Target, bacterial alanine dehydrogenase: MKIGVPKEIKDKENRVALTPAGARALVEAGHEVLVQGGAGLGSGFLDTEYLAAGARSVGVEEAWDAELVLKVKNPSNRNMAI

Starting antibody Fv, with heavy (HC) and light (LC) chains each numbered sequentially: VH: EVQLVESGGGLVQPGGSLRLSCAASGFTSRVLIIHWVRQAPGKGLEWVGWILPEYGLTDYADSVKGRFTISADTSKNTAYLQMNSLRAEDTAVYYCARLRDEDNYWGQGTLVTVSS VL: DIQMTQSPSSLSASVGDRVTITCRASQDVLGVLAWYQQKPGKAPKLLIYSASNLKSGVPSRFSGSGSGTDFTLTISSLQPEDFATYYCQQSHLSPYTFGQGTKVEIK

This is the structural model for those sequences.
Amino acid sequence: MKIGVPKEIKDKENRVALTPAGARALVEAGHEVLVQGGAGLGSGFLDTEYLAAGARSVGVEEAWDAELVLKVKNPSNRNMAI
Amino acid sequence: EVQLVESGGGLVQPGGSLRLSCAASGFTSRVLIIHWVRQAPGKGLEWVGWILPEYGLTDYADSVKGRFTISADTSKNTAYLQMNSLRAEDTAVYYCARLRDEDNYWGQGTLVTVSS
Amino acid sequence: DIQMTQSPSSLSASVGDRVTITCRASQDVLGVLAWYQQKPGKAPKLLIYSASNLKSGVPSRFSGSGSGTDFTLTISSLQPEDFATYYCQQSHLSPYTFGQGTKVEIK
Repeated sequence: MKIGVPKEIKDKENRVALTPAGARALVEAGHEVLVQGGAGLGSGFLDTEYLAAGARSVGVEEAWDAELVLKVKNPSNRNMAI
Repeated sequence: EVQLVESGGGLVQPGGSLRLSCAASGFTSRVLIIHWVRQAPGKGLEWVGWILPEYGLTDYADSVKGRFTISADTSKNTAYLQMNSLRAEDTAVYYCARLRDEDNYWGQGTLVTVSS
Repeated sequence: DIQMTQSPSSLSASVGDRVTITCRASQDVLGVLAWYQQKPGKAPKLLIYSASNLKSGVPSRFSGSGSGTDFTLTISSLQPEDFATYYCQQSHLSPYTFGQGTKVEIK
């Protein structure tokens, strides 16, 4: 399954929905993990850590157009799973 | 058949405003990010911004931030580029595009000329 | 912003030549790099995405390579229809900047 992790673009949102360790677990379970560039930086996770976990670095379209999209839940957004 | 069609280009004076439309059809994806990209005559490509209509998310190049606004009407599958405070350097062919890997589609472009 | 610098700005070549065009990013783009072909009066056409993936329907004489900040588009044997301007674009971080373009002309 393709799992997308977009960068949170709301002001002051520093959290990310998936850590590099979580990405490794999903990749080892046979999923394709697509991380938008910079998605983990606000939480101190480098893009290279996601690559080392077996995720792909992708653009905004690929991250949002995944079968499952993981987002940080907040009052103005809902996590989307398709 | 996937199509993107721009319209609304024309001649406008400096300081004026113009709204471009990008009509989308034939897409099967439920999540559709639309980019605007422009090209001044004889020059290279310049990314302008994008919109994700379903969530109202936008982003802009610094050169247009505060002057241009991207919006959409999902019931019409149409994105819009509202251009205000136009300058001569905004003269360009304006494209709307889907820039996803294998789903990479561009409209034919619409010319905007900003001239006294 | 990530600046994308293409080299050369233009070149002249003959049909059958091997052509290489380079693109250098001001910082690592993690392979989120595309190559476009544009002919006069037409919209750009995607050739390569993710640095090295050939888009469906694009001739196999086109290839992309590179990583980090340095990327190359190669045309292994130039054909008459390949005379065009070529652009790289990074989509790693907004704004999604293009290179200034490389014009390939017939000698």

All structures and binding effects described here were inferred by computation, not observed.

## Design 1: HC Val31→Met, Arg98→Lys

HC Val31, in CDR-H1, lay against target Trp64, and HC Arg98, in CDR-H3, formed a salt bridge with target Asp65. The model output for Val31→Met with Arg98→Lys was essentially unaltered binding. Met31 kept the Trp64 contact, while Lys98 lost the bridge and only grazed target Glu61. The bridge may have been dispensable, though the methionine could have masked its loss. The starting design remained the running best.

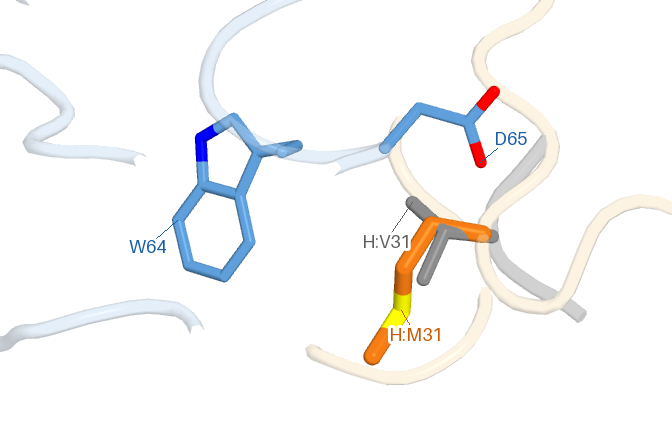
HC Val31→Met near target Trp64 and Asp65, with the old side chain in gray, the new one in orange and target residues in blue. Dashes in these pictures mark polar contacts in a single prediction; the description keeps to bonds found in a majority of the models.

## Design 2: HC Tyr55→Leu, Arg100→Ser

HC Tyr55, in CDR-H2, rested on target Trp64. HC Arg100, in CDR-H3, lay along the acidic helical residues Glu61, Glu62 and Asp65 of the target, pairing its charge with Asp65. Together, Tyr55→Leu and Arg100→Ser raised predicted affinity. Leu55 held on to Trp64 and also reached target Met80, whereas Ser100 touched only Glu61. The added hydrophobic contact may have outweighed the lost salt bridge, but neither mutation was tested alone. This became the running best.

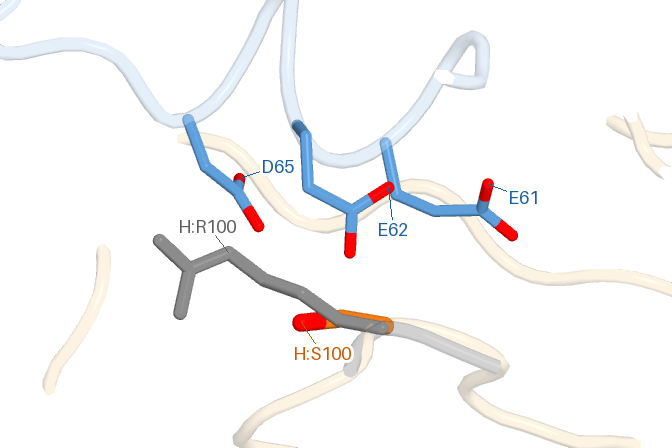
HC Arg100→Ser beside target Glu61, Glu62 and Asp65.

## Design 3: HC Leu52→Ser

HC Leu52 was another CDR-H2 side chain leaning on target Trp64. Swapping in serine left a weaker predicted binder. Ser52 made no lasting contact with the target, and a new contact between HC Arg98 and target Glu61 did not make up for it. A small polar side chain probably could not cover the indole ring as leucine had. Leu52 stayed.

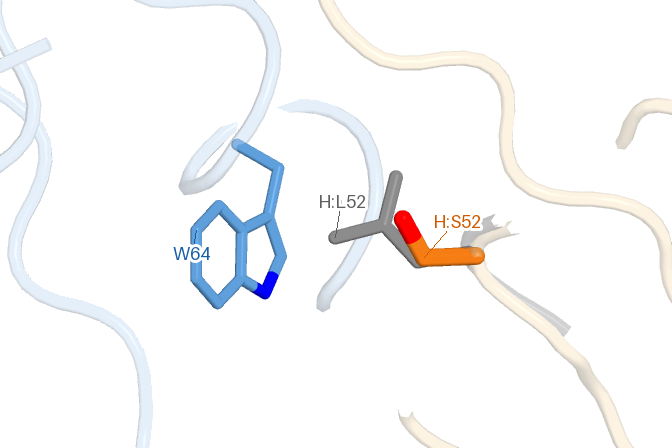
HC Leu52→Ser next to target Trp64.

## Design 4: HC Leu99→Phe, Ser100→Lys

Both CDR-H3 residues met target Glu61, Leu99 only lightly and Ser100 more closely. Relative to the running best, Leu99→Phe with Ser100→Lys seemed to disfavor the modelled complex. The variant could not be placed reliably on the target, so its contacts gave no explanation. Lysine should suit an acidic surface in principle, and the phenyl ring may have crowded the loop, but the two effects could not be separated. Neither mutation was kept.

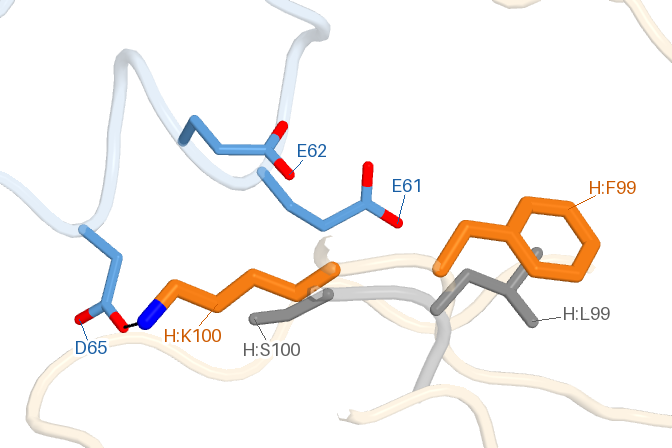
HC Leu99→Phe and Ser100→Lys with target Glu61, Glu62 and Asp65.

## Design 5: HC Leu55→Ile, Ser100→Thr

HC Leu55 touched target Trp64 and Met80, and HC Ser100 touched target Glu61. The binder was changed by Leu55→Ile and Ser100→Thr, and what followed for predicted binding was impairment. Thr100 still met Glu61, but Ile55 retained only Trp64. Isoleucine branches closer to the backbone than leucine, which may have cost it the reach to Met80, although the threonine could also have contributed. Design 2 remained the running best.

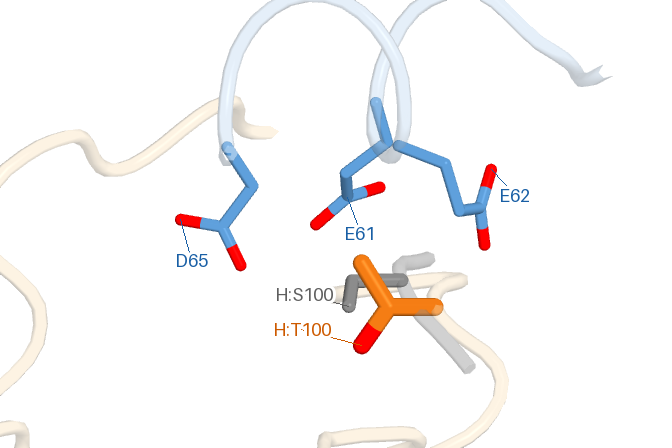
HC Ser100→Thr alongside target Glu61, Glu62 and Asp65.

## Design 6: LC Leu30→Phe, His92→Gln

LC Leu30, in CDR-L1, sat against target Asp47, Leu51 and Ser57. LC His92, in CDR-L3, touched target Gly37 and hydrogen-bonded to Asp47. The computed outcome of Leu30→Phe with His92→Gln was a gain in binding.

Phe30 traded Ser57 for Thr48, so that it lay wholly along the target helix carrying Asp47, Thr48 and Leu51. Gln92 preserved the histidine's interactions, and elsewhere HC Arg30 gained a hydrogen bond to the backbone of target Ala66. A broad ring covering the helix was a plausible source of the gain, though it was not isolated. Both mutations entered the running best.

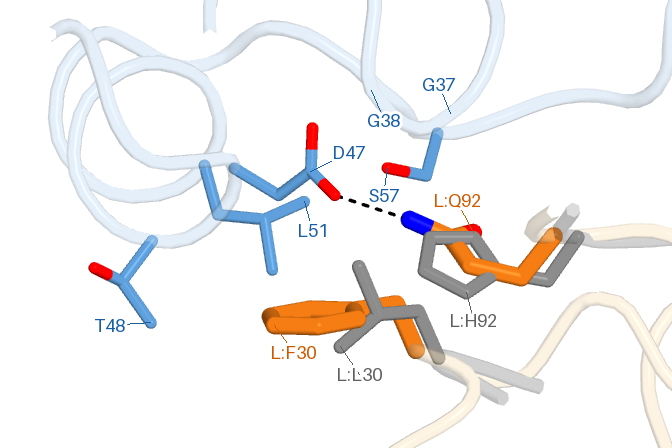
LC Leu30→Phe and His92→Gln with target Gly37, Gly38, Asp47, Thr48, Leu51 and Ser57.

## Design 7: HC Ile33→Arg, Leu99→Met

HC Ile33, in CDR-H1, nestled against target Val60, Glu61 and Trp64, and the backbone of HC Leu99 hydrogen-bonded to Glu61. The model output for Ile33→Arg with Leu99→Met was severely impaired binding. No dependable bound arrangement emerged. A long, charged arginine may have fitted poorly between Val60 and Trp64 despite the nearby glutamate, but the methionine could not be ruled out as a cause. Both mutations were dropped.

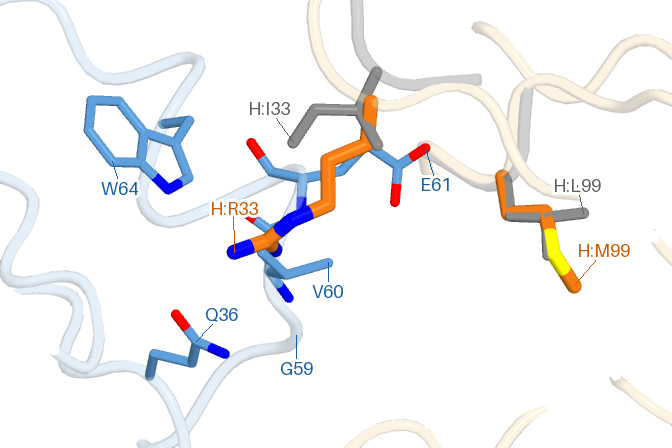
HC Ile33→Arg and Leu99→Met, laid onto the earlier design's pose, with target Gln36, Gly59, Val60, Glu61 and Trp64.

## Design 8: HC Ser100→His

HC Ser100 contacted only Glu61 on the target's acidic helix. Ser100→His kept predicted affinity about the same. His100 spread across Glu61, Glu62 and Asp65 and hydrogen-bonded to Asp65. The cost of stripping water from these polar groups may have cancelled the benefit of the added contacts. Design 6 remained the running best.

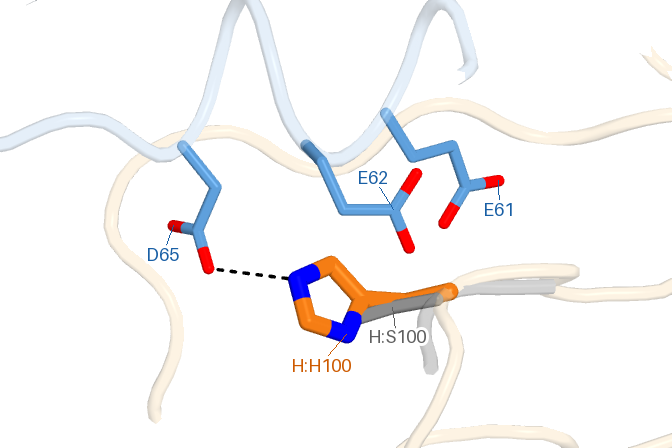
HC Ser100→His facing target Glu61, Glu62 and Asp65.

## Design 9: HC Thr58→Val, LC Ser91→Phe

HC Thr58, in CDR-H2, skimmed target Ile9, and LC Ser91, in CDR-L3, skimmed target Val58 and Gly59. Swapping in Thr58→Val and Ser91→Phe left a binder predicted to be about equally good. Both new side chains stayed on the fringe of the same target residues, so their extra hydrophobicity apparently found little to cover. Neither was carried forward.

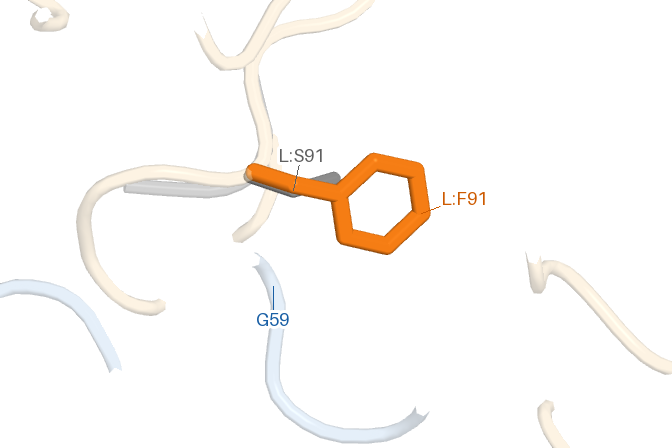
LC Ser91→Phe near target Gly59.

## Design 10: HC Ser100→His, LC Ser91→Lys

HC Ser100 lay against target Glu61, while LC Ser91 brushed target Val58 and Gly59. Relative to the running best, Ser100→His with Ser91→Lys seemed to favor the modelled complex.

His100 made the same contacts as in design 8. Lys91 extended its light contacts to target Glu61 and Glu62, and HC Leu57 lost touch with target Trp64. Since the histidine alone had made little difference, the lysine appeared to supply the gain, by itself or in concert with His100. Its positive charge near the glutamates was a likely reason, even without a defined salt bridge. This became the running best.

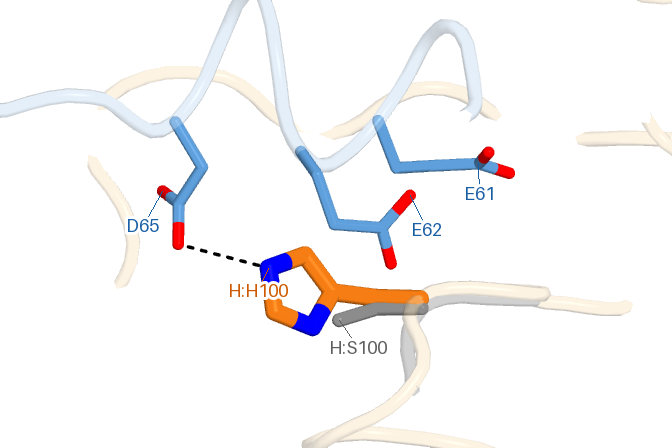
HC Ser100→His with target Glu61, Glu62 and Asp65.

## Design 11: HC Ser29→Thr, Thr58→Ser

HC Ser29, in CDR-H1, made glancing contact with target Asp65, as HC Thr58 did with target Ile9. The binder was changed by Ser29→Thr and Thr58→Ser, and predicted binding suffered. Both positions kept their faint contacts. Elsewhere, LC Lys91 gained a salt bridge to target Glu62, and LC Tyr96 lost a hydrogen bond to target Gln36. The local contacts did not explain the decline, which may have reflected a small adjustment across the interface. Neither mutation was kept.

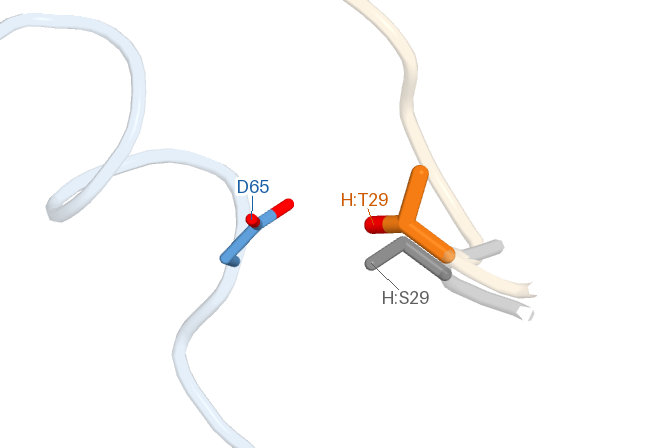
HC Ser29→Thr beside target Asp65.

## Design 12: HC Leu99→Tyr

HC Leu99 hydrogen-bonded to target Glu61 through its backbone. The computed outcome of Leu99→Tyr was a loss of binding.

Tyr99 lay against Glu61 and Asp65, HC Leu57 regained target Trp64, and LC Lys91 formed a salt bridge with Glu61. However, the backbone bond at position 99 disappeared, as did the contact and backbone bond between HC Asp101 and target Glu62. The larger side chain probably displaced CDR-H3, a reading compatible with the earlier phenylalanine and methionine variants. Leu99 stayed.

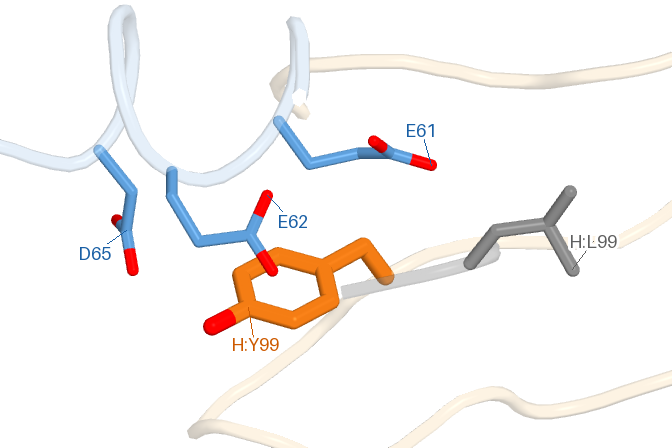
HC Leu99→Tyr with target Glu61, Glu62 and Asp65, the old binder laid onto the new pose.

## Design 13: HC Trp50→Ile, Leu52→Arg

In CDR-H2, Trp50 covered target Ile9 and Val60, and Leu52 lay against target Trp64. The model output for Trp50→Ile with Leu52→Arg was impaired binding.

The binder shifted, bringing both new residues onto target Glu61, with which Arg52 formed a salt bridge. HC Arg98 paired with target Asp65, and HC Asp101 with target Arg56. Meanwhile, HC Ile33 left Val60 and Trp64, and HC His35 lost its hydrogen bond to Glu61. The new charge pairs apparently could not replace the hydrophobic fit. Design 10 remained the running best.

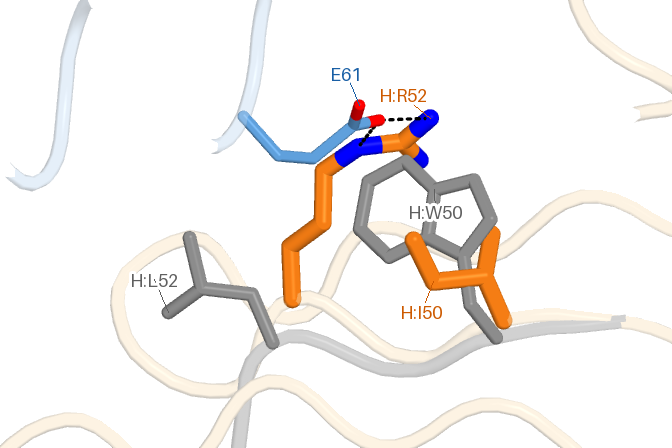
HC Trp50→Ile and Leu52→Arg with target Glu61, the old binder laid onto the new pose.

## Design 14: HC Leu55→Glu

In the running best, HC Leu55 touched target Trp64 but no longer Met80. Leu55→Glu raised predicted affinity. Glu55 kept the Trp64 contact and added a salt bridge to Lys71, in a target loop. Glutamate likely suited this spot because its methylene groups could lie against the ring while its carboxylate reached the lysine. The mutation joined the running best.

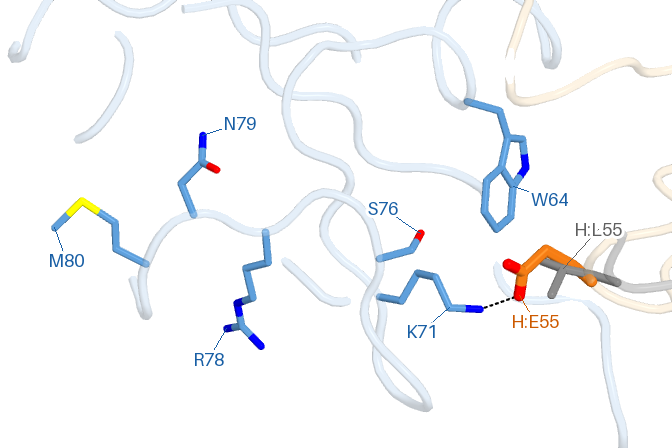
HC Leu55→Glu among target Trp64, Lys71, Ser76, Arg78, Asn79 and Met80.

## Design 15: LC Ser50→Arg, Asn53→Ser

Neither LC Ser50 nor Asn53, both in CDR-L2, consistently touched the target. Swapping in Ser50→Arg and Asn53→Ser left predicted binding much as it was. Ser53 stayed clear, while Arg50 came near the like-charged target Arg56. Any repulsion seemed small, perhaps because flexible side chains at the rim can move apart. Neither mutation was adopted.

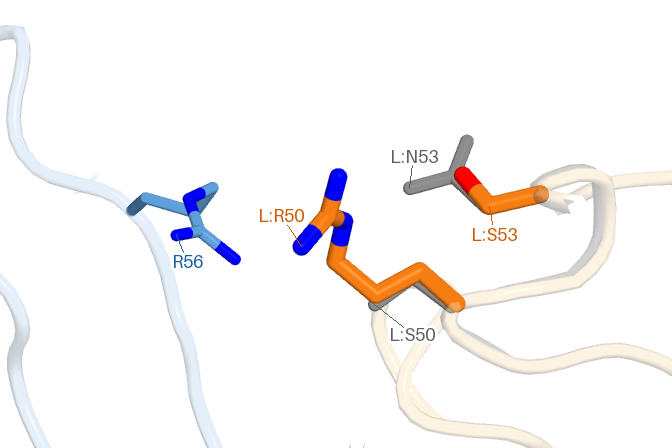
LC Ser50→Arg and Asn53→Ser with target Arg56.

## Design 16: HC Glu54→Gln

HC Glu54, in CDR-H2, had no stable partner on the target. Relative to the running best, Glu54→Gln seemed to leave the modelled complex unaffected. Gln54 also stayed out of contact, suggesting that the charge useful at position 55 mattered little next door. Glu54 was retained.

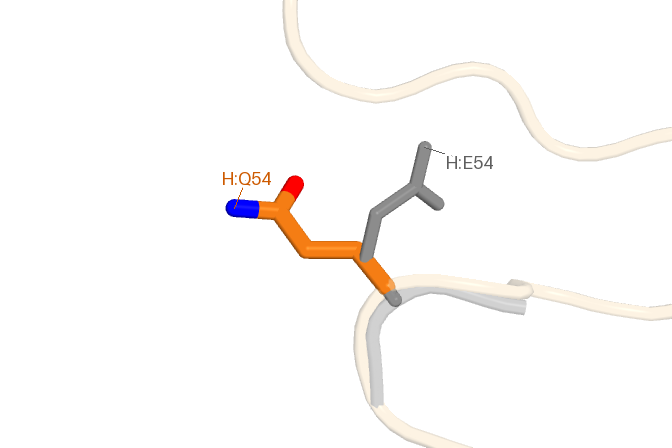
HC Glu54→Gln, with no target residue close enough to be drawn.

## Design 17: HC Glu102→Gly

HC Glu102, in CDR-H3, made no persistent contact with the target. The binder was changed by Glu102→Gly, with no net effect on predicted binding. Gly102 found no partner either, and the position was probably too far from the target for its side chain to matter. The running best was unchanged.

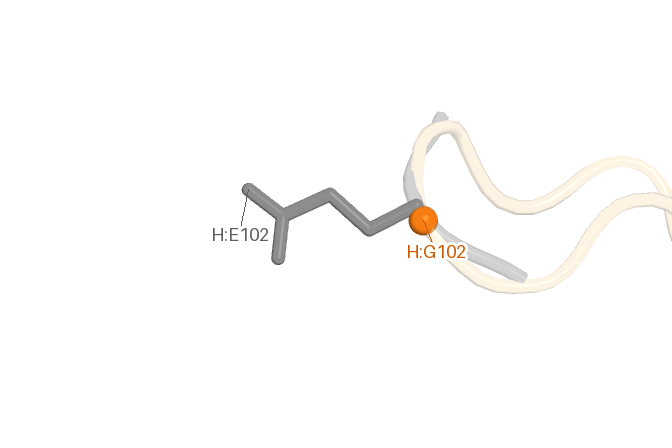
HC Glu102→Gly, too far from the target for any of its residues to be drawn.

## The overall best

Design 14 was the overall best, with a confidently modelled interface and far better predicted binding than the start. It carried HC Tyr55→Glu and Arg100→His, and LC Leu30→Phe, Ser91→Lys and His92→Gln.

Final sequence: VH: EVQLVESGGGLVQPGGSLRLSCAASGFTSRVLIIHWVRQAPGKGLEWVGWILPEEGLTDYADSVKGRFTISADTSKNTAYLQMNSLRAEDTAVYYCARLHDEDNYWGQGTLVTVSS VL: DIQMTQSPSSLSASVGDRVTITCRASQDVFGVLAWYQQKPGKAPKLLIYSASNLKSGVPSRFSGSGSGTDFTLTISSLQPEDFATYYCQQKQLSPYTFGQGTKVEIK

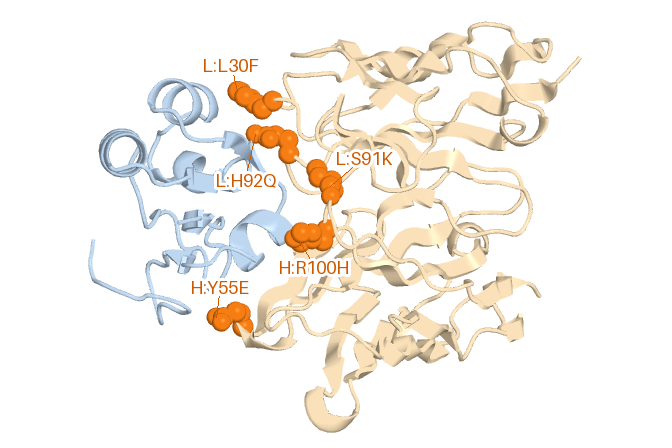
The final complex, with the target in pale blue, the binder in pale orange and the side chains that differ from the start as orange spheres.

## What the predictions favored

The predictions favored hydrophobic cover for target Ile9, Val60 and Trp64, supplied by HC Ile33, Trp50, Leu52 and Leu57. At the edge of this patch, HC 55 did best as a glutamate spanning Trp64 and Lys71.

Along the target's acidic helix, the favored arrangement had hydrogen bonds from HC His35 and the Leu99 backbone to Glu61, from the Asp101 backbone to Glu62, and from Ser29 and His100 to Asp65. His100 was part of a gain only when a lysine at LC 91 also lay near the glutamates.

On the light chain, the predictions favored aromatic Phe30 over the target's Asp47–Leu51 helix, paired with Gln92 hydrogen-bonding to Asp47. LC Val32 lay on the target strand at Ser57 and Val58, while LC Tyr96 touched Val60 and hydrogen-bonded to Gln36.

They argued against small polar or positively charged replacements in the hydrophobic patch, and against bulkier residues at HC 99, though only Leu52→Ser and Leu99→Tyr were tested alone. Mutations at HC 54 and 102 and in CDR-L2 offered little, and extra salt bridges did not rescue designs that lost hydrophobic packing or established hydrogen bonds.